A nanobody against a DUF1919 protein from Clostridium thermarum

Let's begin with the surface the binder covers. It is a patch of strands, loops and short helical stretches on a DUF1919 domain-containing protein from Clostridium thermarum, where greasy side chains lie among charged ones. Every structure and binding effect I describe is a computed prediction, not a measurement.

Here is the target: MMEEDRKKVLLNKDFTLISDDYWGGYIYKKFDLKYNSPFIWLIINPKDYLKLLKNLKFYLLENELVFLRIEELGFPIAVLGDILIYFKGYKSAEEADEKWRRRLKRINWDNLFVKMTVNDESEAAEFEKLEYKRKIAIRNNQAELDVVRWLNAG

And here is the starting nanobody: QVQLQESGGGLVQAGGSLRLSCAASGGTSSIPFMAWFRQAPGKAREFAAGIYWSGKKTDYEDSVKGRFTISRDNAKNTMYLQMNSLKPEDTAVYYCAAFEYPDGGGGDGFPIEAYWGKGTQVTVSS

The predicted pose of the binder on its target:
């Protein structure tokens, strides 16, 4: 974090951050905030993530996680509808399910921020067409984002 | 790319039986986990039954235990779902799913991929 960013005050603390990877969890942790999102310490591939975002409430409110029993991978993997979610930050399906269900109830639907890691322009274009007011596409070679400014602008 | 083709759906009276088939092609010779999911009108897609490559380890959704039996024939790359004692509540589109290791370097944290068939309709009348 730039020295100037350390002086900025985060004003918007009641946000729900939808994230396709660990970036979302790091933001909450950086500011010592309660996880108001189920998208914490997990990853979702770009194709499935775009599908999820196109019908977010359906996937989250009308589906339940179904965990695959592929234990040789060392972390839980679940199906939600027709997408895969990789719970890489969890030691068991039971832990992942409990935290998903509990954090799902914390979603602030009126204060959503959406982040996607993009690796090709087709994915980026598809993401930009989605009707989320506060969204950002992050590329691997992208300069550091001013997160406080982004979250406060919403 | 795994391609999945379901068959065996149809109309049956309550108490009857159907056998669904799912033929897999285009993938590796050993698909670690295959499953049947189902989606009733106005409801979310839900797990029904799953089977590992060995054929010895299976998993069932509670409402179908004892009535449905999943099996696979690895020589034919085909999975089966024997559905007995069918109820109107079993009416749904049944989807075959295969979960396979990605070809050539899906190593960026996505160790498996899901492939889906187009589904086959099962309608159970009273």
């Amino acid at each position: 974090m730039m020295e100037e960013d350390r002086k900025k005050v985060l004003l918007n603390k009641d946000f729900t951050l939808i994230s396709d990877d660990y970036w979302g969890g790091y933001i909450y942790k950086k500011f010592d905030l309660k996880y108001n999102s189920p998208f914490i310490w997990l990853i979702i591939n770009p194709k499935d993530y775009l599908k999820l975002l196109k019908n977010l409430k359906f996937y989250l409110l009308e589906n339940e996680l179904v965990f695959l029993r592929i234990e040789e991978l060392g972390f839980p993997i679940a199906v939600l509808g027709d997408i895969l979610i990789y719970f890489k930050g969890y030691k068991s399906a039971e832990e992942a399910d409990e935290k998903w269900r509990r954090r799902l109830k914390r979603i602030n639907w009126d204060n959503l921020f959406v982040k996607m890691t993009v690796n090709d322009e087709s994915e980026a274009a598809e993401f930009e067409k989605l009707e989320y007011k506060r969204k950002i596409a992050i590329r691997n070679n992208q300069a550091e984002l001013d997160v406080v400014r982004w979250l406060n602008a919403g | 790319q795994v391609q999945l083709q379901e068959s065996g759906g149809g109309l049956v009276q309550a108490g009857g039986s159907l056998r669904l088939s799912c033929a897999a092609s285009g993938g590796t010779s050993s698909i670690p986990f295959m499953a049947w999911f189902r989606q009733a009108p106005g409801k979310a897609r839900e797990f029904a039954a799953g089977i590992y490559w060995s054929g010895k380890k299976t998993d069932y959704e509670d409402s179908v235990k004892g009535r449905f039996t999943i099996s696979r024939d690895n020589a034919k790359n085909t999975m089966y779902l024997q559905m007995n004692s069918l109820k109107p509540e079993d009416t749904a589109v049944y989807y075959c799913a295969a979960f396979e290791y990605p070809d050539g370097g899906g190593g960026d944290g996505f160790p498996i991929e899901a492939y889906w068939g187009k589904g086959t309709q099962v309608t159970v009348s009273s």

Numbering runs sequentially along each chain, without an antibody scheme. Each design makes its replacements in the incumbent, the best binder so far, and is compared with it.

We start with F99L and F110M, both in CDR3. F99 rests on the target's L68, V79 and L84, and F110 on its I43, I44, N45, P46 and Y86. With this pair, the binder is predicted to grip the target worse. No reliable pose emerges. Both new side chains are still greasy, so perhaps a flat ring matters at one or both sites.

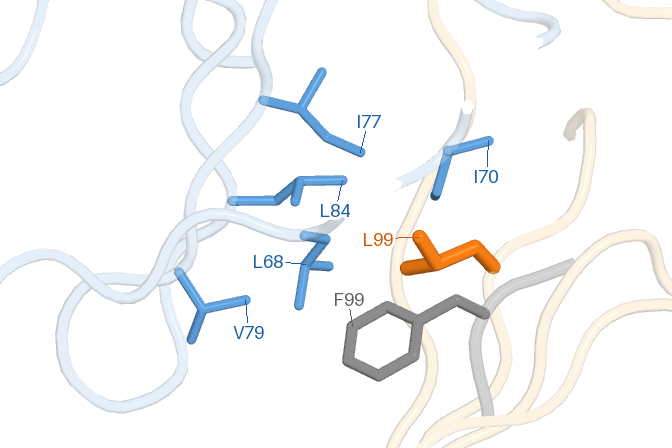
F99L with target residues L68, V79 and L84; the old side chain is gray, the new one orange and the target blue. In every panel, a dashed line is a polar contact in that particular model; the text goes by what most predictions agree on, which may be fewer bonds.

Next come F33M in CDR1 and P111T in CDR3. F33 touches the target's I70, and P111 its L73, F75 and Y86. The pair is likely neutral for binding, and the incumbent stays. Methionine still reaches I70, while threonine only grazes Y86, and the binder's F110 loses that tyrosine. The contacts don't explain why these losses cost so little.

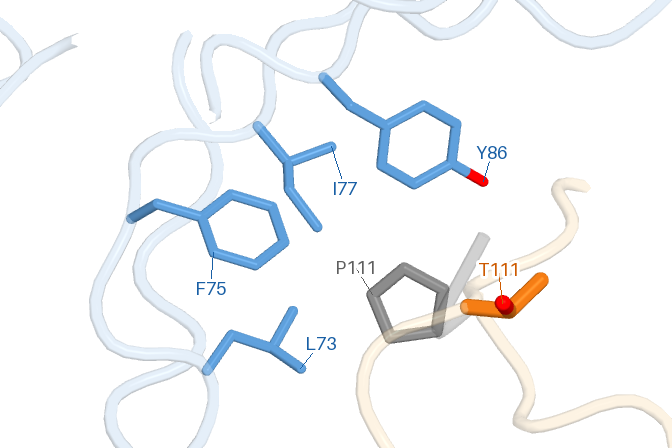
P111T with target residues L73, F75 and Y86.

Now take K57R in CDR2, where the lysine has no lasting contact, with P111V, at the proline lying against the target's L73, F75 and Y86. Together they appear to strongly disfavor predicted binding. The binder's placement becomes uncertain. Valine is about the size of the tolerated threonine, so I hesitate to blame it alone.

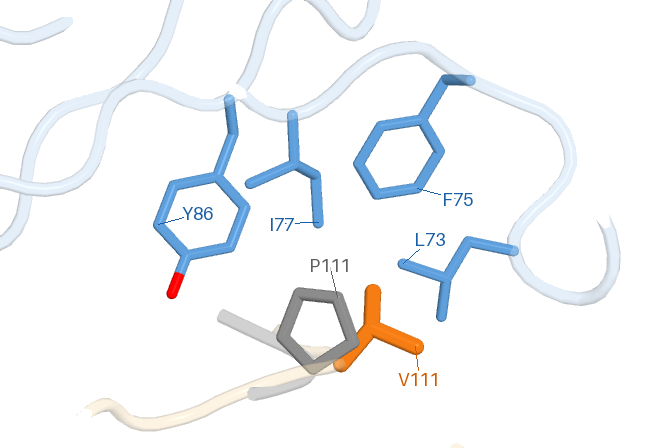
P111V with target residues L73, F75 and Y86.

D59E lengthens a CDR2 aspartate that forms a salt bridge with the target's R69, and F99Q replaces the ring on its L68, V79 and L84. With these in place, the binder is predicted to badly underperform the incumbent. There is no dependable pose, but a polar amide seems poorly suited to that greasy patch.

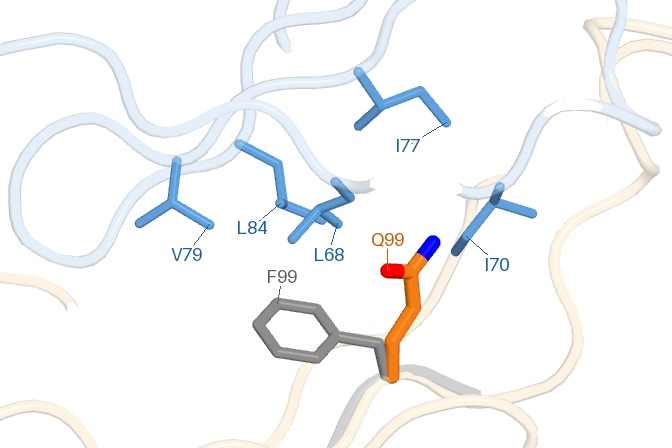
F99Q laid onto the earlier design's pose, with target residues L68, V79 and L84.

Suppose we pair D59E with F99L, changing the same partners of the target's R69 and its greasy patch. I'd call this a predicted loser for binding. The pose is again unresolved, but the setback is smaller. Only position 99 differs from the previous design, which suggests that leucine suits this nonpolar site better than glutamine.

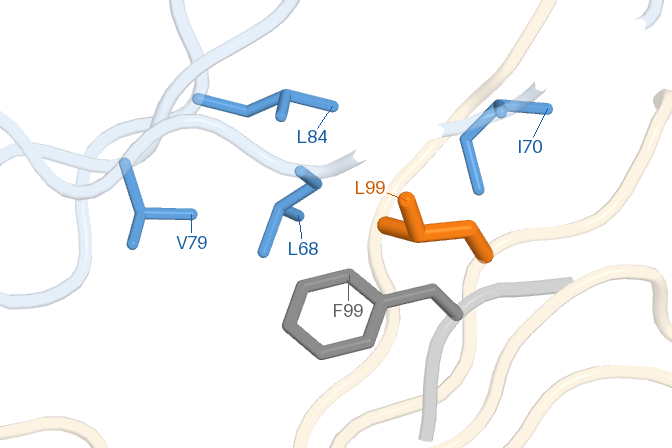
F99L with target residues L68, I70, V79 and L84.

Within CDR3, we try G109D and P111Y. The glycine brushes the target's I43, Y86 and K88, and the proline meets its L73, F75 and Y86. This binder is expected to grip much worse. It finds no convincing position. Tyrosine may be too bulky here, or aspartate may be unwelcome beside I43 despite the nearby lysine.

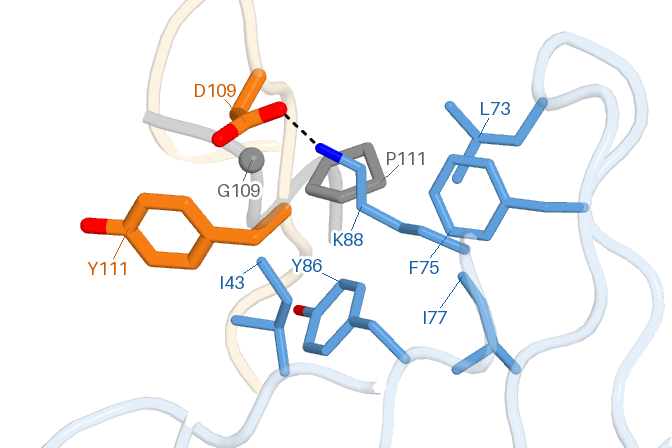
P111Y and G109D with target residues I43, L73, F75, Y86 and K88.

G107S changes a CDR3 glycine with no steady partner, while F110S removes the ring from the target's I43 to P46 loop and Y86. Relative to the incumbent, this is likely detrimental to binding. Without a trustworthy pose, I can only infer that little serine leaves that surface uncovered.

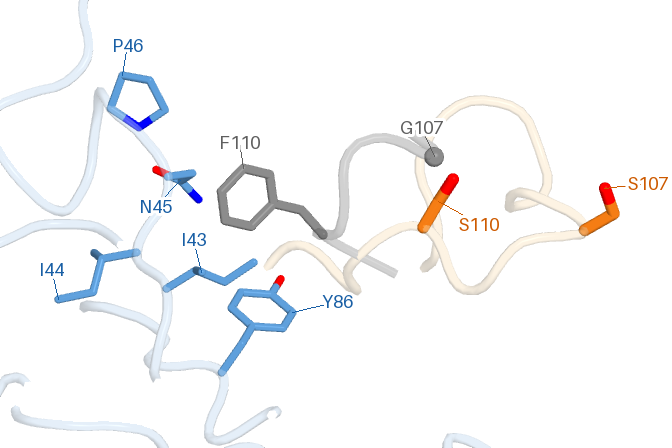
F110S and G107S laid onto the earlier design's pose, with target residues I43 to P46 and Y86.

F110Y adds a hydroxyl to that same ring, and A114F enlarges a CDR3 alanine touching the target's L84. Jointly, they appear to strongly disfavor modelled binding. The docking is unclear. The hydroxyl could be buried without a partner, or the new ring at 114 could be crowded.

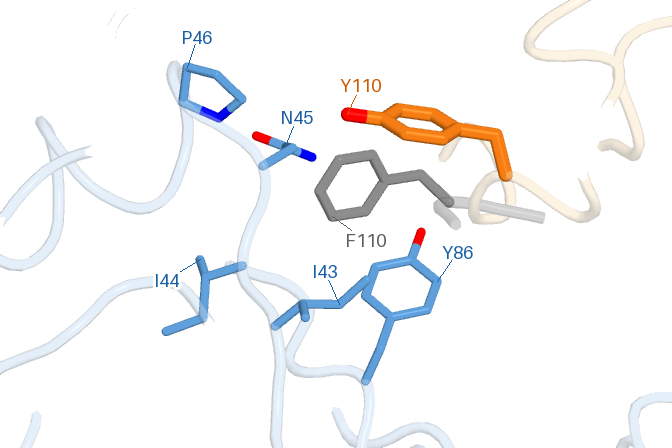
F110Y laid onto the earlier design's pose, with target residues I43 to P46 and Y86.

Now consider F110I, again facing the target's I43 loop and Y86, with E113I, at a CDR3 glutamate skimming its L84 and Y86. This binder is predicted to underperform the incumbent, and it has no settled pose. Every replacement of F110 has come in a losing pair, which suggests, without proving, a close fit for phenylalanine.

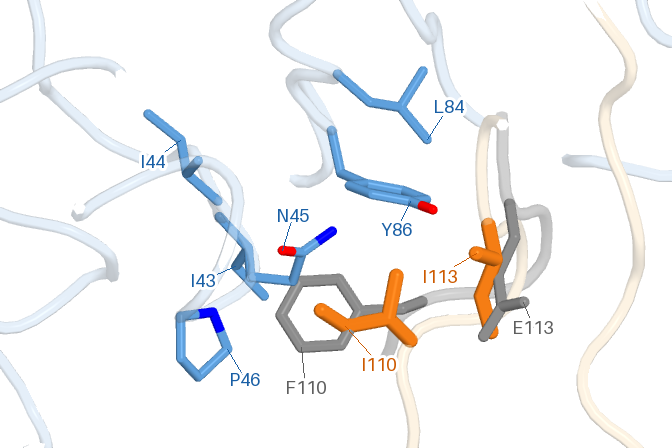
F110I and E113I with target residues I43 to P46, L84 and Y86.

Then we have Y52R and I112F. Y52, in CDR2, lies against the target's R69 and hydrogen-bonds to its backbone. I112, in CDR3, contacts the target's I70, L84 and Y86, with a backbone hydrogen bond to Y86. I'd call the pair neutral for predicted binding, so neither is kept. Both hydrogen bonds survive. Arginine now meets the target's I70 and forms a salt bridge with its E72, while phenylalanine trades packing on L84 and Y86 for L73 and I77. Gains and losses may cancel.

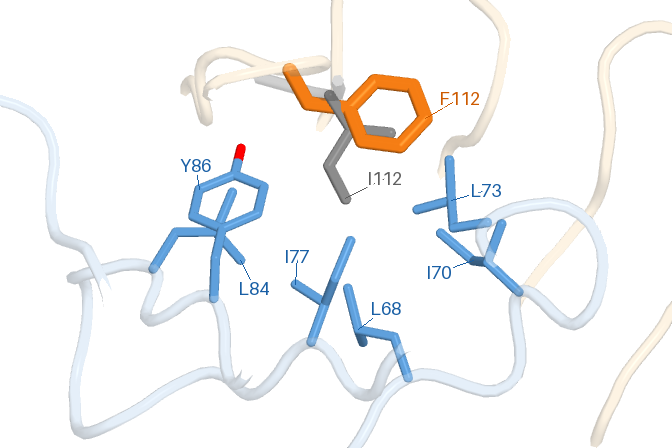
I112F with target residues I70, L73, I77, L84 and Y86.

P32Y changes a CDR1 proline with no regular contact, and G109L the glycine brushing the target's I43, Y86 and K88. With both, the binder is predicted to grip better, and it becomes the incumbent. The tyrosine settles on the target's I70, and L109 makes a backbone hydrogen bond to its K88. Extra nonpolar cover or a better seated loop could be responsible.

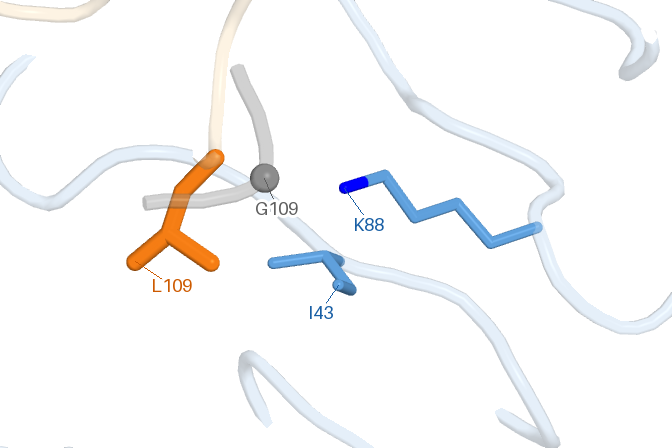
G109L with target residues I43 and K88.

On that background come D59N and I112L. The aspartate pairs with the target's R69, and the isoleucine now contacts its I70, L73 and L84 while keeping the backbone bond to Y86. These are likely very detrimental to binding. No credible pose remains. Asparagine gives up the charge and leucine moves a branch, and either might disturb the fit.

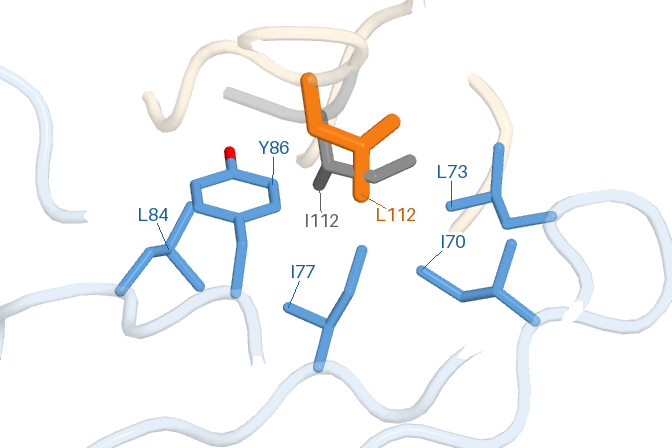
I112L with target residues I70, L73, L84 and Y86.

Next are K57Y and Y101F. In this incumbent, K57 forms a salt bridge with the target's E71, and Y101, in CDR3, hydrogen-bonds to its E72. Together the replacements appear to favor predicted binding, and both carry forward. Y57 leans on the target's R69, and F101 on its I70, E72 and L73. Elsewhere, the binder's Y32 bonds to the R69 backbone, its F33 and A44 reach the target's L68 and E62, and its L109 lets go of K88. Broader packing seems to outweigh the lost polar links.

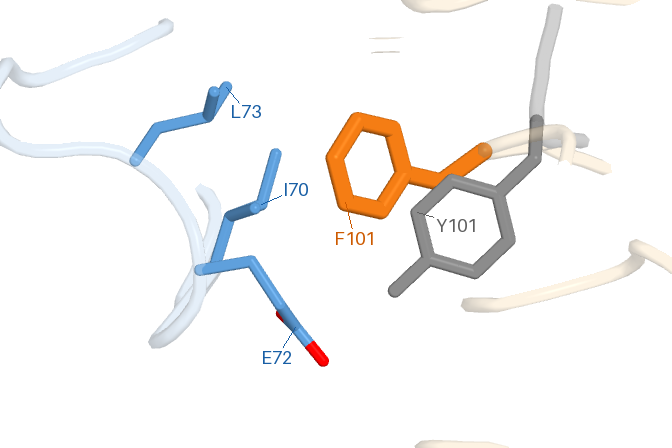
Y101F with target residues I70, E72 and L73.

Y52F and D59W alter two partners of the target's R69, one hydrogen-bonded to its backbone and one paired with its charge. With them in place, the binder is expected to fall far below the incumbent. Its pose is doubtful. Losing both polar links while adding a bulky ring is a plausible cause.

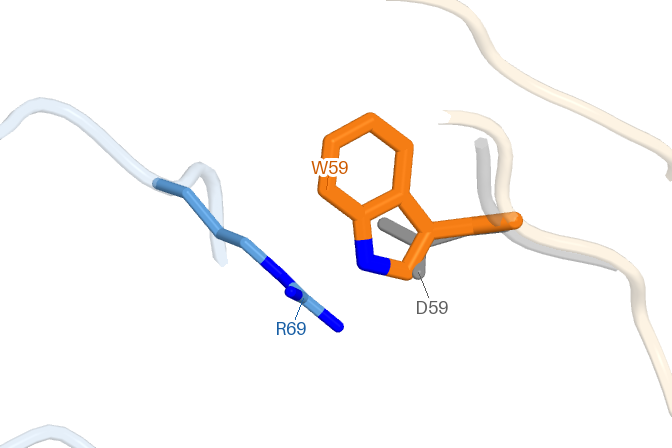
D59W laid onto the earlier design's pose, with target residue R69.

Y32D and Y52E replace tyrosines that both bond to the target's R69 backbone, with Y32 also resting on I70 and Y52 on R69. I'd call this a heavy loser in predicted binding. No clear placement results. The acids give up ring packing and may be repelled by the target's E71 and E72.

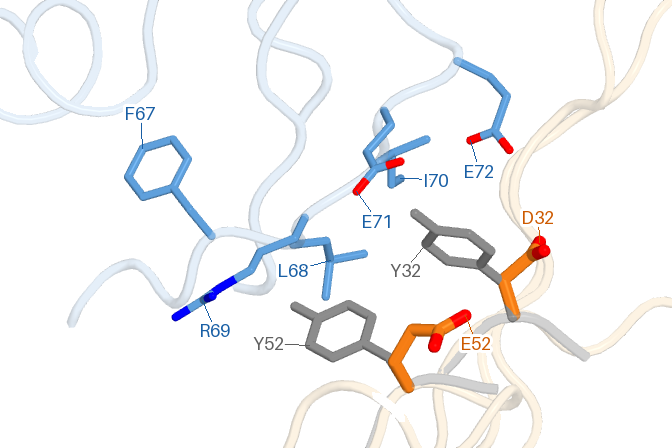
Y32D and Y52E laid onto the earlier design's pose, with target residues R69, I70, E71 and E72.

Now Y52R returns, again replacing that partner of the target's R69, alongside A114L at the alanine on its L84. This binder is predicted to grip better and takes over as incumbent. R52 only grazes the target's E72, and L114 lightly touches its V79, D82, I83 and L84. The binder's W116 gains a hydrogen bond to the D82 backbone, while the contacts just gained by its Y32, F33 and A44 disappear. A shift in seating may help, but these contacts don't clearly explain the improvement.

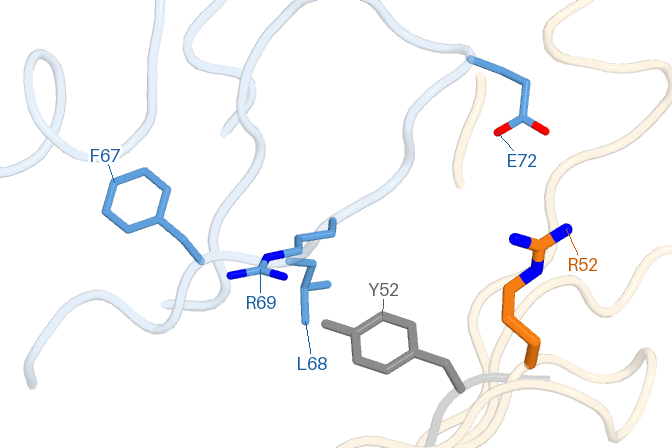
Y52R with target residues L68, R69 and E72.

Take Y32R and L114D. The tyrosine now lies on the target's I70 and E72, hydrogen-bonding to the latter, and the leucine skims its V79, D82, I83 and L84. The pair is likely very detrimental to binding, and the pose cannot be trusted. Arginine may cover I70 poorly, and aspartate would bring negative charge toward greasy residues and the acidic D82.

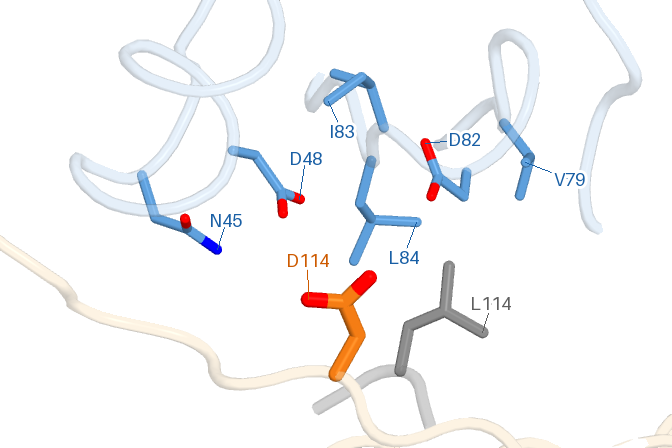
L114D with target residues V79, D82, I83 and L84.

The best design overall therefore carries P32Y, Y52R, K57Y, Y101F, G109L and A114L. It is predicted to bind far better than the start, with a confidently modelled interface.

Here is its sequence: QVQLQESGGGLVQAGGSLRLSCAASGGTSSIYFMAWFRQAPGKAREFAAGIRWSGKYTDYEDSVKGRFTISRDNAKNTMYLQMNSLKPEDTAVYYCAAFEFPDGGGGDLFPIELYWGKGTQVTVSS

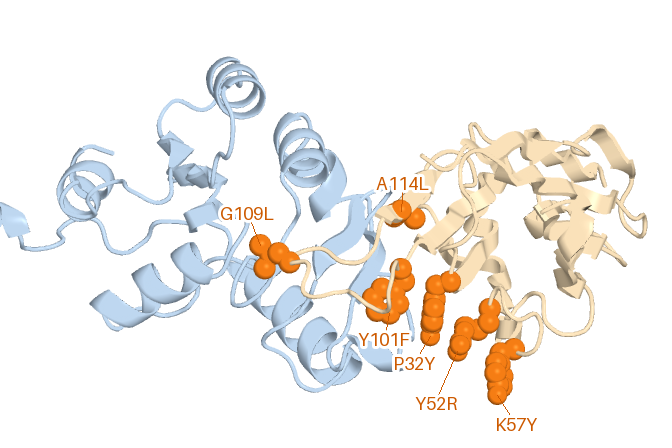
The final complex, with the target pale blue, the binder pale orange and side chains that differ from the start as orange spheres.

So what does this target want? The predictions favor broad nonpolar cover, led by CDR3. The binder's F99 covers the target's L68 and V79, its F110 and L109 meet the I43 loop, and its P111 touches Y86. Its I112 fits among the target's I70, L73, L84 and Y86, with a backbone bond to that tyrosine. Rings at binder positions 32 and 101 suit the target's I70 and E72. The framework contributes too, with F37 and F47 on the target's V66, and W116 on its V79 and D82.

The predictions also favor keeping the binder's D59, although it has no steady contact in the final model, and accept arginine at 52, tyrosine at 57 and leucine at 114. They argue against replacing F99 or F110, putting charge at 32, or placing acids at 52, 109 or 114. Because the replacements came in pairs, these preferences for single positions remain inferences.